Scientist: The target is the CXXC motif containing zinc binding protein from Spermatophyta.

Target sequence: MVFFALLVGAELDGLTNLQPRGGCDDPSYPYYFKLRCESCGETSAKTTCVSLDEVVQLPTGKGTANLLQKCKLCSREGSVVVIPGQGTPLTAEQSQKGEMTCLMVFECRGYEPIEFAFGNGWKAESHACYGFIGVLIISLFFKVHGTPFDIDLSEGEFDEYDEKGECPVALSKLQSTFKVVKKQGFHGKTRYV

Starting binder: IIIIIIIIILHIRVRIIIERIRRIKQQGGGSSQQQKQEIRQLRQEARQLMRRIRELREELREQ

In silico complex, binder last:
Amino acid sequence: MVFFALLVGAELDGLTNLQPRGGCDDPSYPYYFKLRCESCGETSAKTTCVSLDEVVQLPTGKGTANLLQKCKLCSREGSVVVIPGQGTPLTAEQSQKGEMTCLMVFECRGYEPIEFAFGNGWKAESHACYGFIGVLIISLFFKVHGTPFDIDLSEGEFDEYDEKGECPVALSKLQSTFKVVKKQGFHGKTRYV
Amino acid sequence: IIIIIIIIILHIRVRIIIERIRRIKQQGGGSSQQQKQEIRQLRQEARQLMRRIRELREELREQ
């Protein structure tokens, strides 16, 4: 079995805390990606949907998974387990540094996840950096705003105007990857690095 | 002072572009190839203006 961290990145302009609408650990949020069979290398033609609240019993009767899948070519069975508590939103600071954040960790048996799909069901909030400022108030006022936005990333970009903050916001250059990570016990806590 | 005026003008232009995109989407738009191309061009223009706003604001901060 192998642990994969879903890493995501984007260019955030005036936005911060990009994440699934219910948070990274939203039980019903569908993570969409394709699976590649480790035995034969066959990639599924359809995107697979995996969520925390979709639980199935393992064939051995010892434990559960969030997805069971049998390769249509080699008939090898595999599973995916969603591991909560590992994700953080993508911040404006991470975006400025060109960094990615981990949204979720998947324990995969027999399959490698590939090609994450962003889709609908995201949120972010405006980031107080630069509001509309007239000459008289530019040095006197600090504008702080956290206007929430529901974001659909199906077309890979988002553009809106924050009416309260009087500032445009945008999101572009979406990227994602799955990174192999290792499970570690540290001070009674589990890390995936 | 001139930099501040330019920033204000650029904000207004970006707002106009975003409102135009909203109208296209409200008309059941964005489904035709012509409408998708128009939205893409508007987004690209808006991003260029927002980049310019960031540059000008950085110049003000350094003063």

All structures and outcomes here are computed predictions, untested by experiment.

Binder R15 lies against target Y161 and pairs with E163, while binder R43 forms salt bridges with target E155 and D159. Do R15->A and R43->Q improve predicted affinity?

Colleague: No, predicted affinity is poorer, and no reliable pose emerges. Removing positive charges beside an acidic surface probably hurts, though either mutation could be responsible.

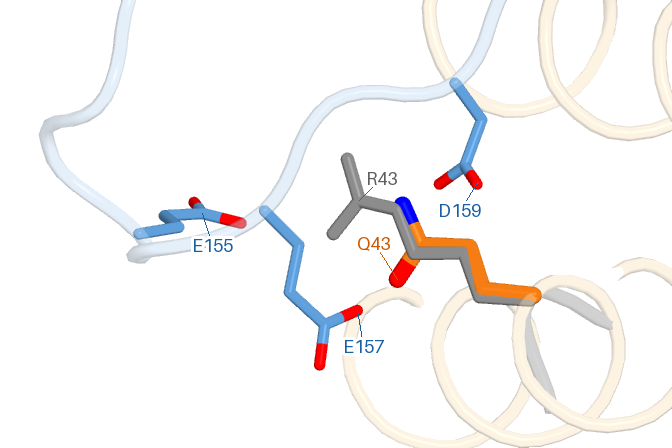
R43->Q overlaid on the earlier pose near target E155, E157 and D159, with the old side chain gray, the new one orange and target residues blue. The close-ups each come from a single predicted structure, whose polar contacts are dashed; the discussion ignores those that don't recur across predictions.

Scientist: Binder I18 touches target E160, Y161 and P168, and binder R57 touches target Y130. What affinity change is expected from I18->V with R57->H?

Colleague: None to speak of. H57 still meets Y130, while the shorter V18 keeps only E160, and binder H11 loses target P168. That reduced packing seems tolerable, but the starting design remains the current lead.

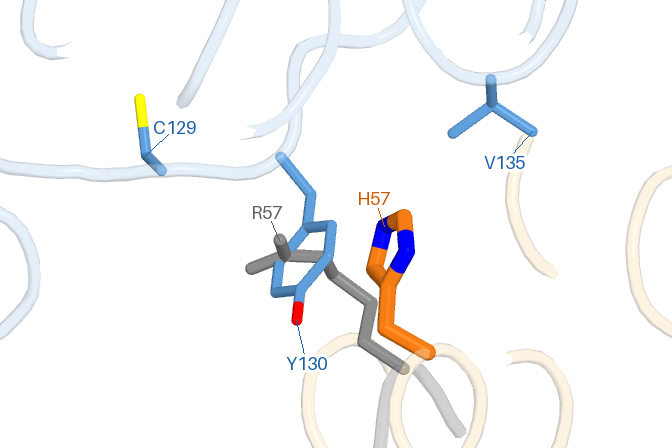
R57->H near target C129, Y130 and V135.

Scientist: Besides R15 and R43, the binder has R22 pairing with target E160 and E163, and R47 with target E157. Would ordering R15->H, R22->A, R43->K and R47->N give me a better predicted binder?

Colleague: No, a worse one, without a dependable pose. Only lysine reliably keeps its charge, so the acidic patch probably loses too many partners at once.

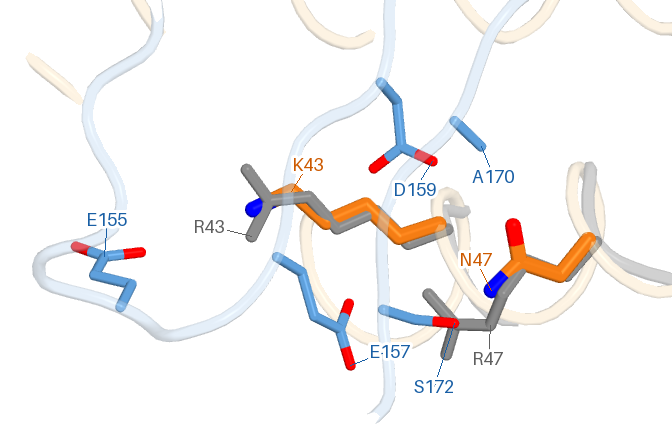
R47->N and R43->K overlaid on the earlier pose near target E155, E157, D159 and S172.

Scientist: Binder I8 rests on target F132, and R15 contacts target Y161 and E163. Does I8->R with R15->H improve predicted affinity?

Colleague: Yes, this candidate has better predicted affinity and becomes the current lead. R8 forms a salt bridge with target E166, while H15 stays against Y161 and hydrogen bonds to E163. Binder I18 also gains target D159, and binder R57 pairs with target D13. Histidine apparently covers arginine's role while R8 reaches another acid, but their contributions can't be separated.

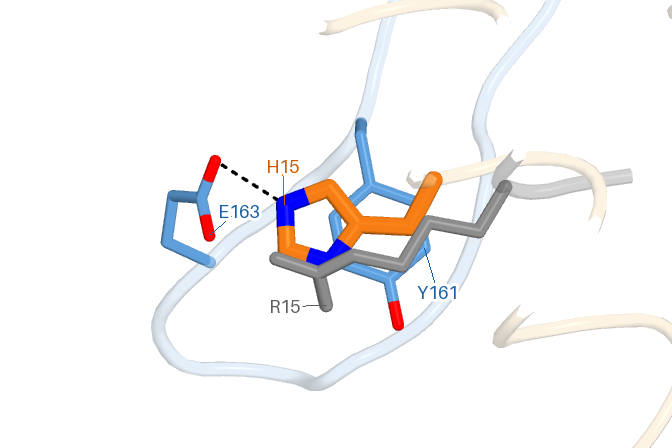
R15->H beside target Y161 and E163.

Scientist: Binder R54 pairs with target D13, and R61 has no lasting contact. What is the expected affinity change for R54->K with R61->A?

Colleague: Essentially none, so neither is kept. K54 pairs with target E11 instead, and A61 stays clear of the target. One salt bridge plausibly substitutes for the other.

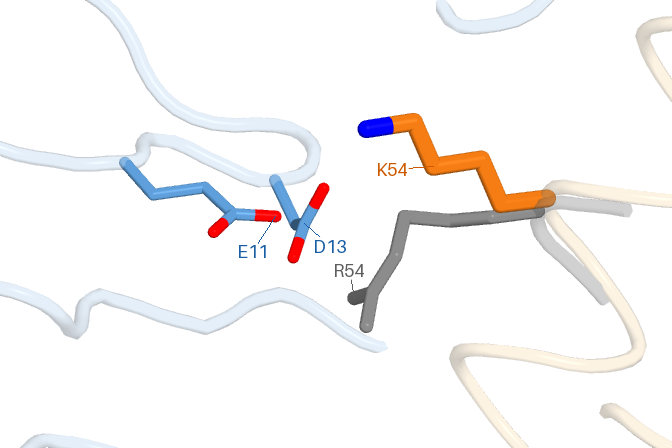
R54->K near target E11 and D13.

Scientist: In the current lead, binder I4 touches target F141, and R8 pairs with target E166. Would ordering I4->P with R8->I get me a better predicted binder?

Colleague: No, a worse one, whose placement is uncertain. Isoleucine can't make the salt bridge, and proline may disturb the first helix. The starting design managed with I8, though, so the combination may matter.

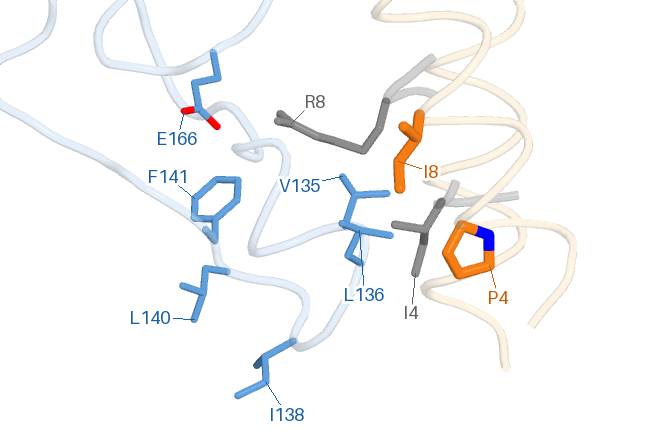
R8->I and I4->P near target V135, I138, F141 and E166.

Scientist: Binder H11 hydrogen bonds to the backbone of target E166 and touches C167 and P168, while binder A46 has no regular partner. Does H11->N with A46->H give better predicted affinity?

Colleague: No, poorer predicted affinity. N11 keeps the backbone bond and P168, and H46 hydrogen bonds to target D159. However, binder M50 loses target V169 and A170, and binder R57 loses target D13. The larger residue at 46 may unsettle the second helix's fit, although it isn't tested alone.

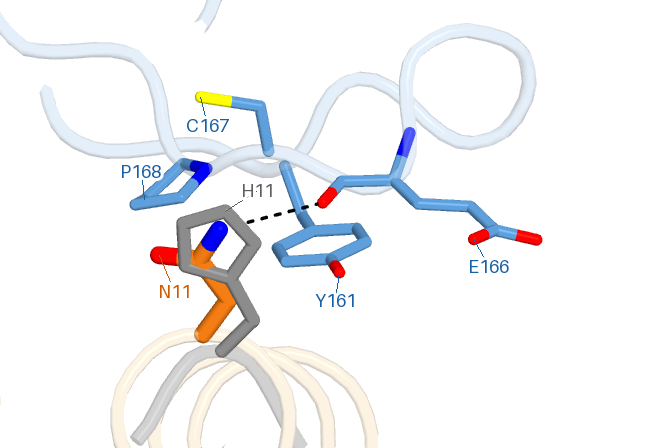
H11->N near target Y161, E166, C167 and P168.

Scientist: Binder Q26 makes no consistent contact, and M50 lies over target P168, V169 and A170. What affinity change is expected from Q26->A with M50->R?

Colleague: An increase, making this the current lead. R50 keeps P168 and A170 and adds salt bridges to target D13 and D159, though binder R47 gives up D159 and binder R57 gives up D13. Arginine plausibly suits this spot because its stem packs while its tip reaches the acids. A26 touches nothing, but an indirect contribution remains possible.

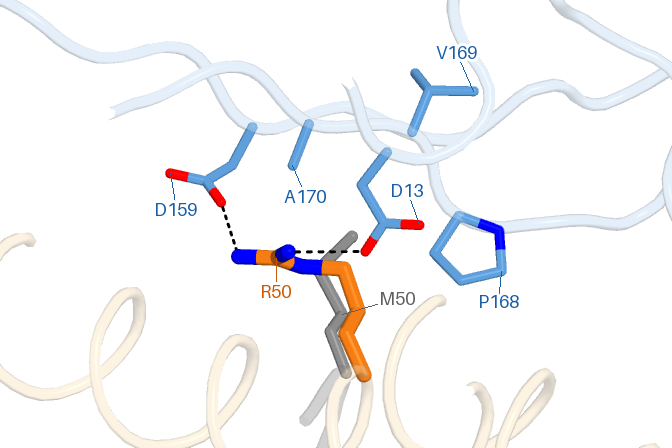
M50->R among target D13, D159, P168, V169 and A170.

Scientist: Binder I4 now touches target I133, while I5 has no stable contact. Would ordering I4->P with I5->L give me a better predicted binder?

Colleague: Yes, a better one, and it takes over as the current lead. Neither new residue holds a target contact, so the contacts don't explain the gain. Proline at 4 is evidently acceptable in this setting, with R8 retained.

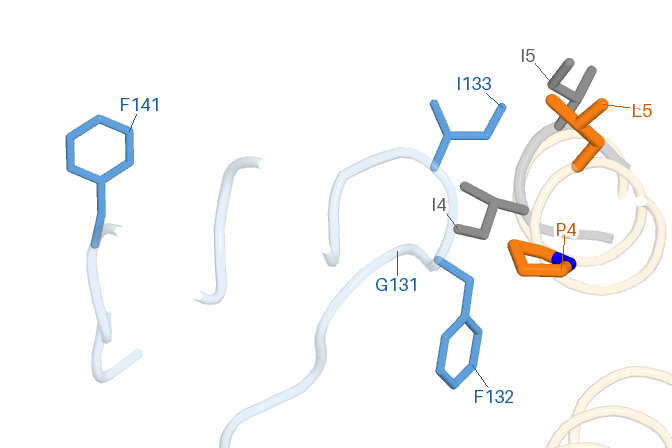
I4->P and I5->L near target G131, F132, I133 and F141.

Scientist: Binder H11 contacts target E166, C167 and P168, and binder E19 sits near the like-charged target E163. Binder I53 grazes target P168, and binder R57 grazes target C129 and C167. Do H11->N, E19->L, I53->M and R57->M improve predicted affinity?

Colleague: Yes, predicted affinity is better, and all four enter the current lead. N11 keeps the E166 backbone bond and adds packing and a hydrogen bond with target Y161. M53 settles on P168 and M57 on target Y130, while L19 has no partner. Binder R43 gains packing on target D159, and R8 loses its E166 salt bridge. Closer packing and relief of charge repulsion could both help, but no mutation can be singled out.

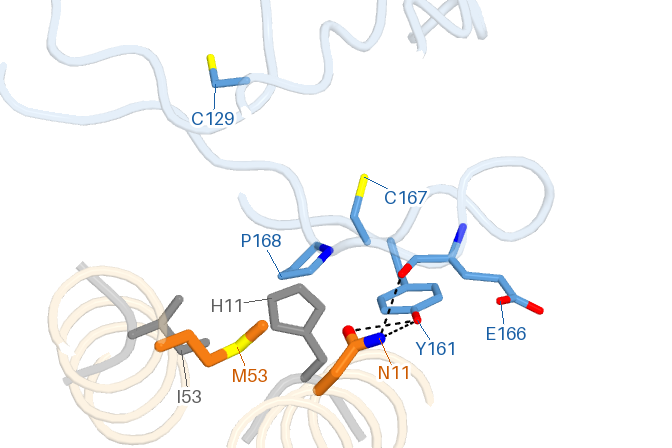
H11->N and I53->M near target Y161, E166, C167 and P168.

Scientist: Binder A46 is still without a partner, while R50 bridges target D13 and D159 and touches P168 and A170. What is the expected affinity change for A46->H with R50->I?

Colleague: A decrease. H46 hydrogen bonds to D159 and binder R47 pairs with it, but I50 keeps only P168. Those additions apparently can't replace what arginine supplies at 50.

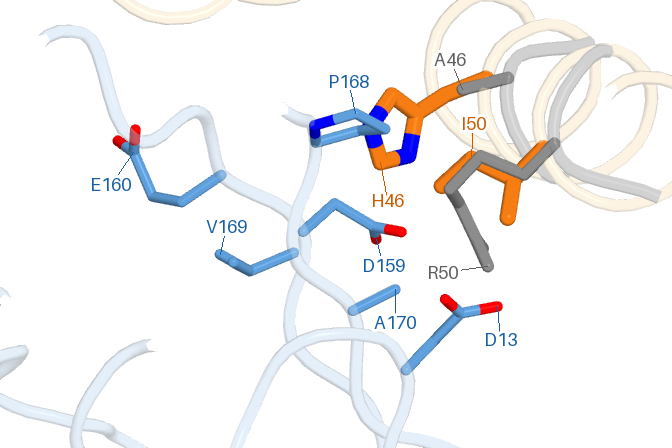
R50->I and A46->H near target D13, D159, P168 and A170.

Scientist: Binder I16 has no persistent contact, and R50 has those same partners. Would ordering I16->M with R50->I give me a better predicted binder?

Colleague: No, a worse one. M16 finds no partner, I50 again holds only P168, and the binder shifts, with R47 reaching target D159 and the backbone of L171. Both candidates carrying R50->I fall behind, which suggests that its lost contacts matter.

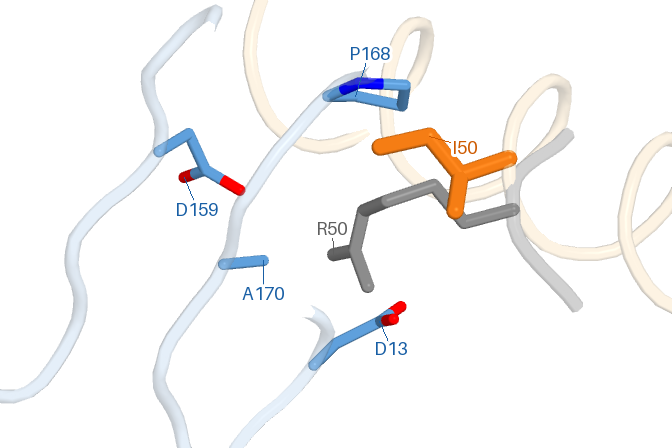
R50->I near target D13, D159, P168 and A170.

Scientist: Binder I1 touches target L136, and binder I18 lies along target D159, E160 and Y161. Binder R22 pairs with target E160 and E163 and bonds to the Y161 backbone, while binder R54 pairs with target D13. Do I1->R, I18->E, R22->M and R54->M improve predicted affinity?

Colleague: No, predicted affinity is far poorer, with no trustworthy pose. Placing glutamate among acids while removing two arginines probably spoils the charge match, though the blame can't be divided.

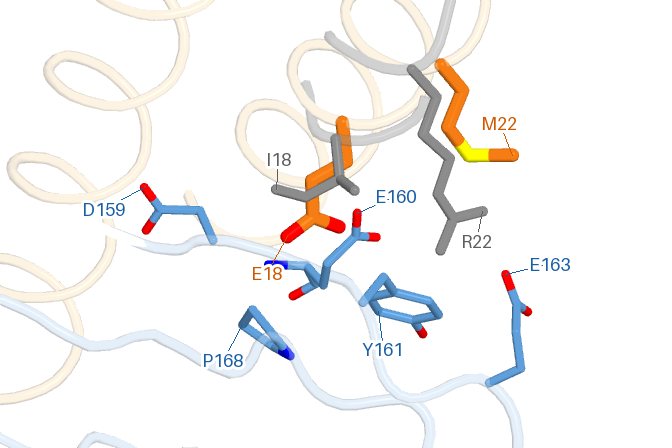
I18->E and R22->M near target D159, E160, Y161 and E163.

Scientist: Binder L5 only brushes target L136, and L19 makes no lasting contact. What affinity change is expected from L5->F with L19->S?

Colleague: Nothing appreciable, so the current lead stays. F5 meets target V135, S19 has no partner, and binder H15 loses its packing against target E163. Both positions seem peripheral, and serine, like leucine, avoids a negative charge at 19.

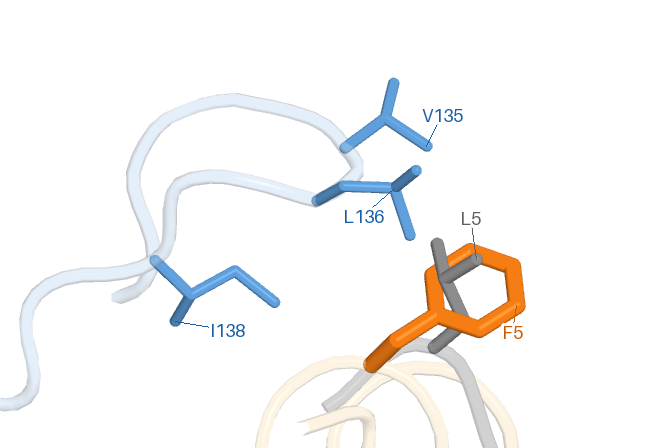
L5->F near target V135, L136 and I138.

Scientist: Binder R43 pairs with target E155 and D159, and binder R54 with target D13. Would ordering R43->K with R54->W give me a better predicted binder?

Colleague: No, a worse one. K43 still touches D159, but its salt bridge moves to target E157, and W54 finds no partner. Binder R50 packs closer to D13 but loses its D159 bridge, which binder R47 picks up. Losing the charge at 54 and rearranging these pairings may both cost something.

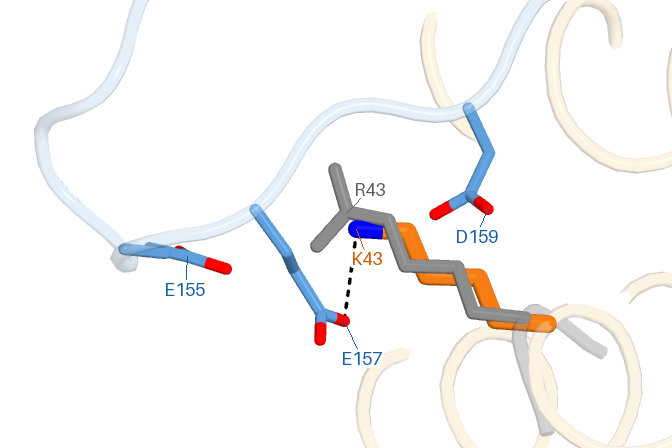
R43->K near target E155, E157 and D159.

Scientist: Which design comes out best overall?

Colleague: The one carrying I4->P, I5->L, I8->R, H11->N, R15->H, E19->L, Q26->A, M50->R, I53->M and R57->M. It is predicted to bind far better than the start, with a confidently modelled interface.

Final binder: IIIPLIIRILNIRVHIIILRIRRIKAQGGGSSQQQKQEIRQLRQEARQLRRRMRELMEELREQ

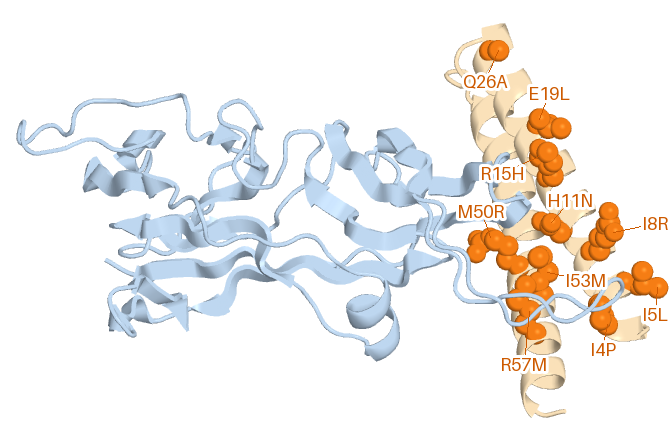
The final complex, with the target pale blue, the binder pale orange and side chains that differ from the start as orange spheres.

Scientist: What does this target want from a binder?

Colleague: The predictions favor positive charge facing its acids. Binder R22 meets target E160 and E163, R43 meets E155 and D159, R47 meets E157, and R50 bridges D13 and D159. Binder R54 also meets target D13, though lysine appears acceptable there.

Around target Y161, they favor hydrogen bonding side chains, with binder N11 reaching Y161 and the E166 backbone, and H15 reaching E163. Nonpolar residues supply the packing: binder V14 and M53 on target P168, I18 along D159 to Y161, and M57 on Y130. Binder I1, P4, I7 and L60 cover target L136 to I138.

They disfavor stripping away the interface arginines, and point against isoleucine at binder position 50, histidine at 46 and acids at 18 or 19, although each of those judgments rests on mutations made in combination.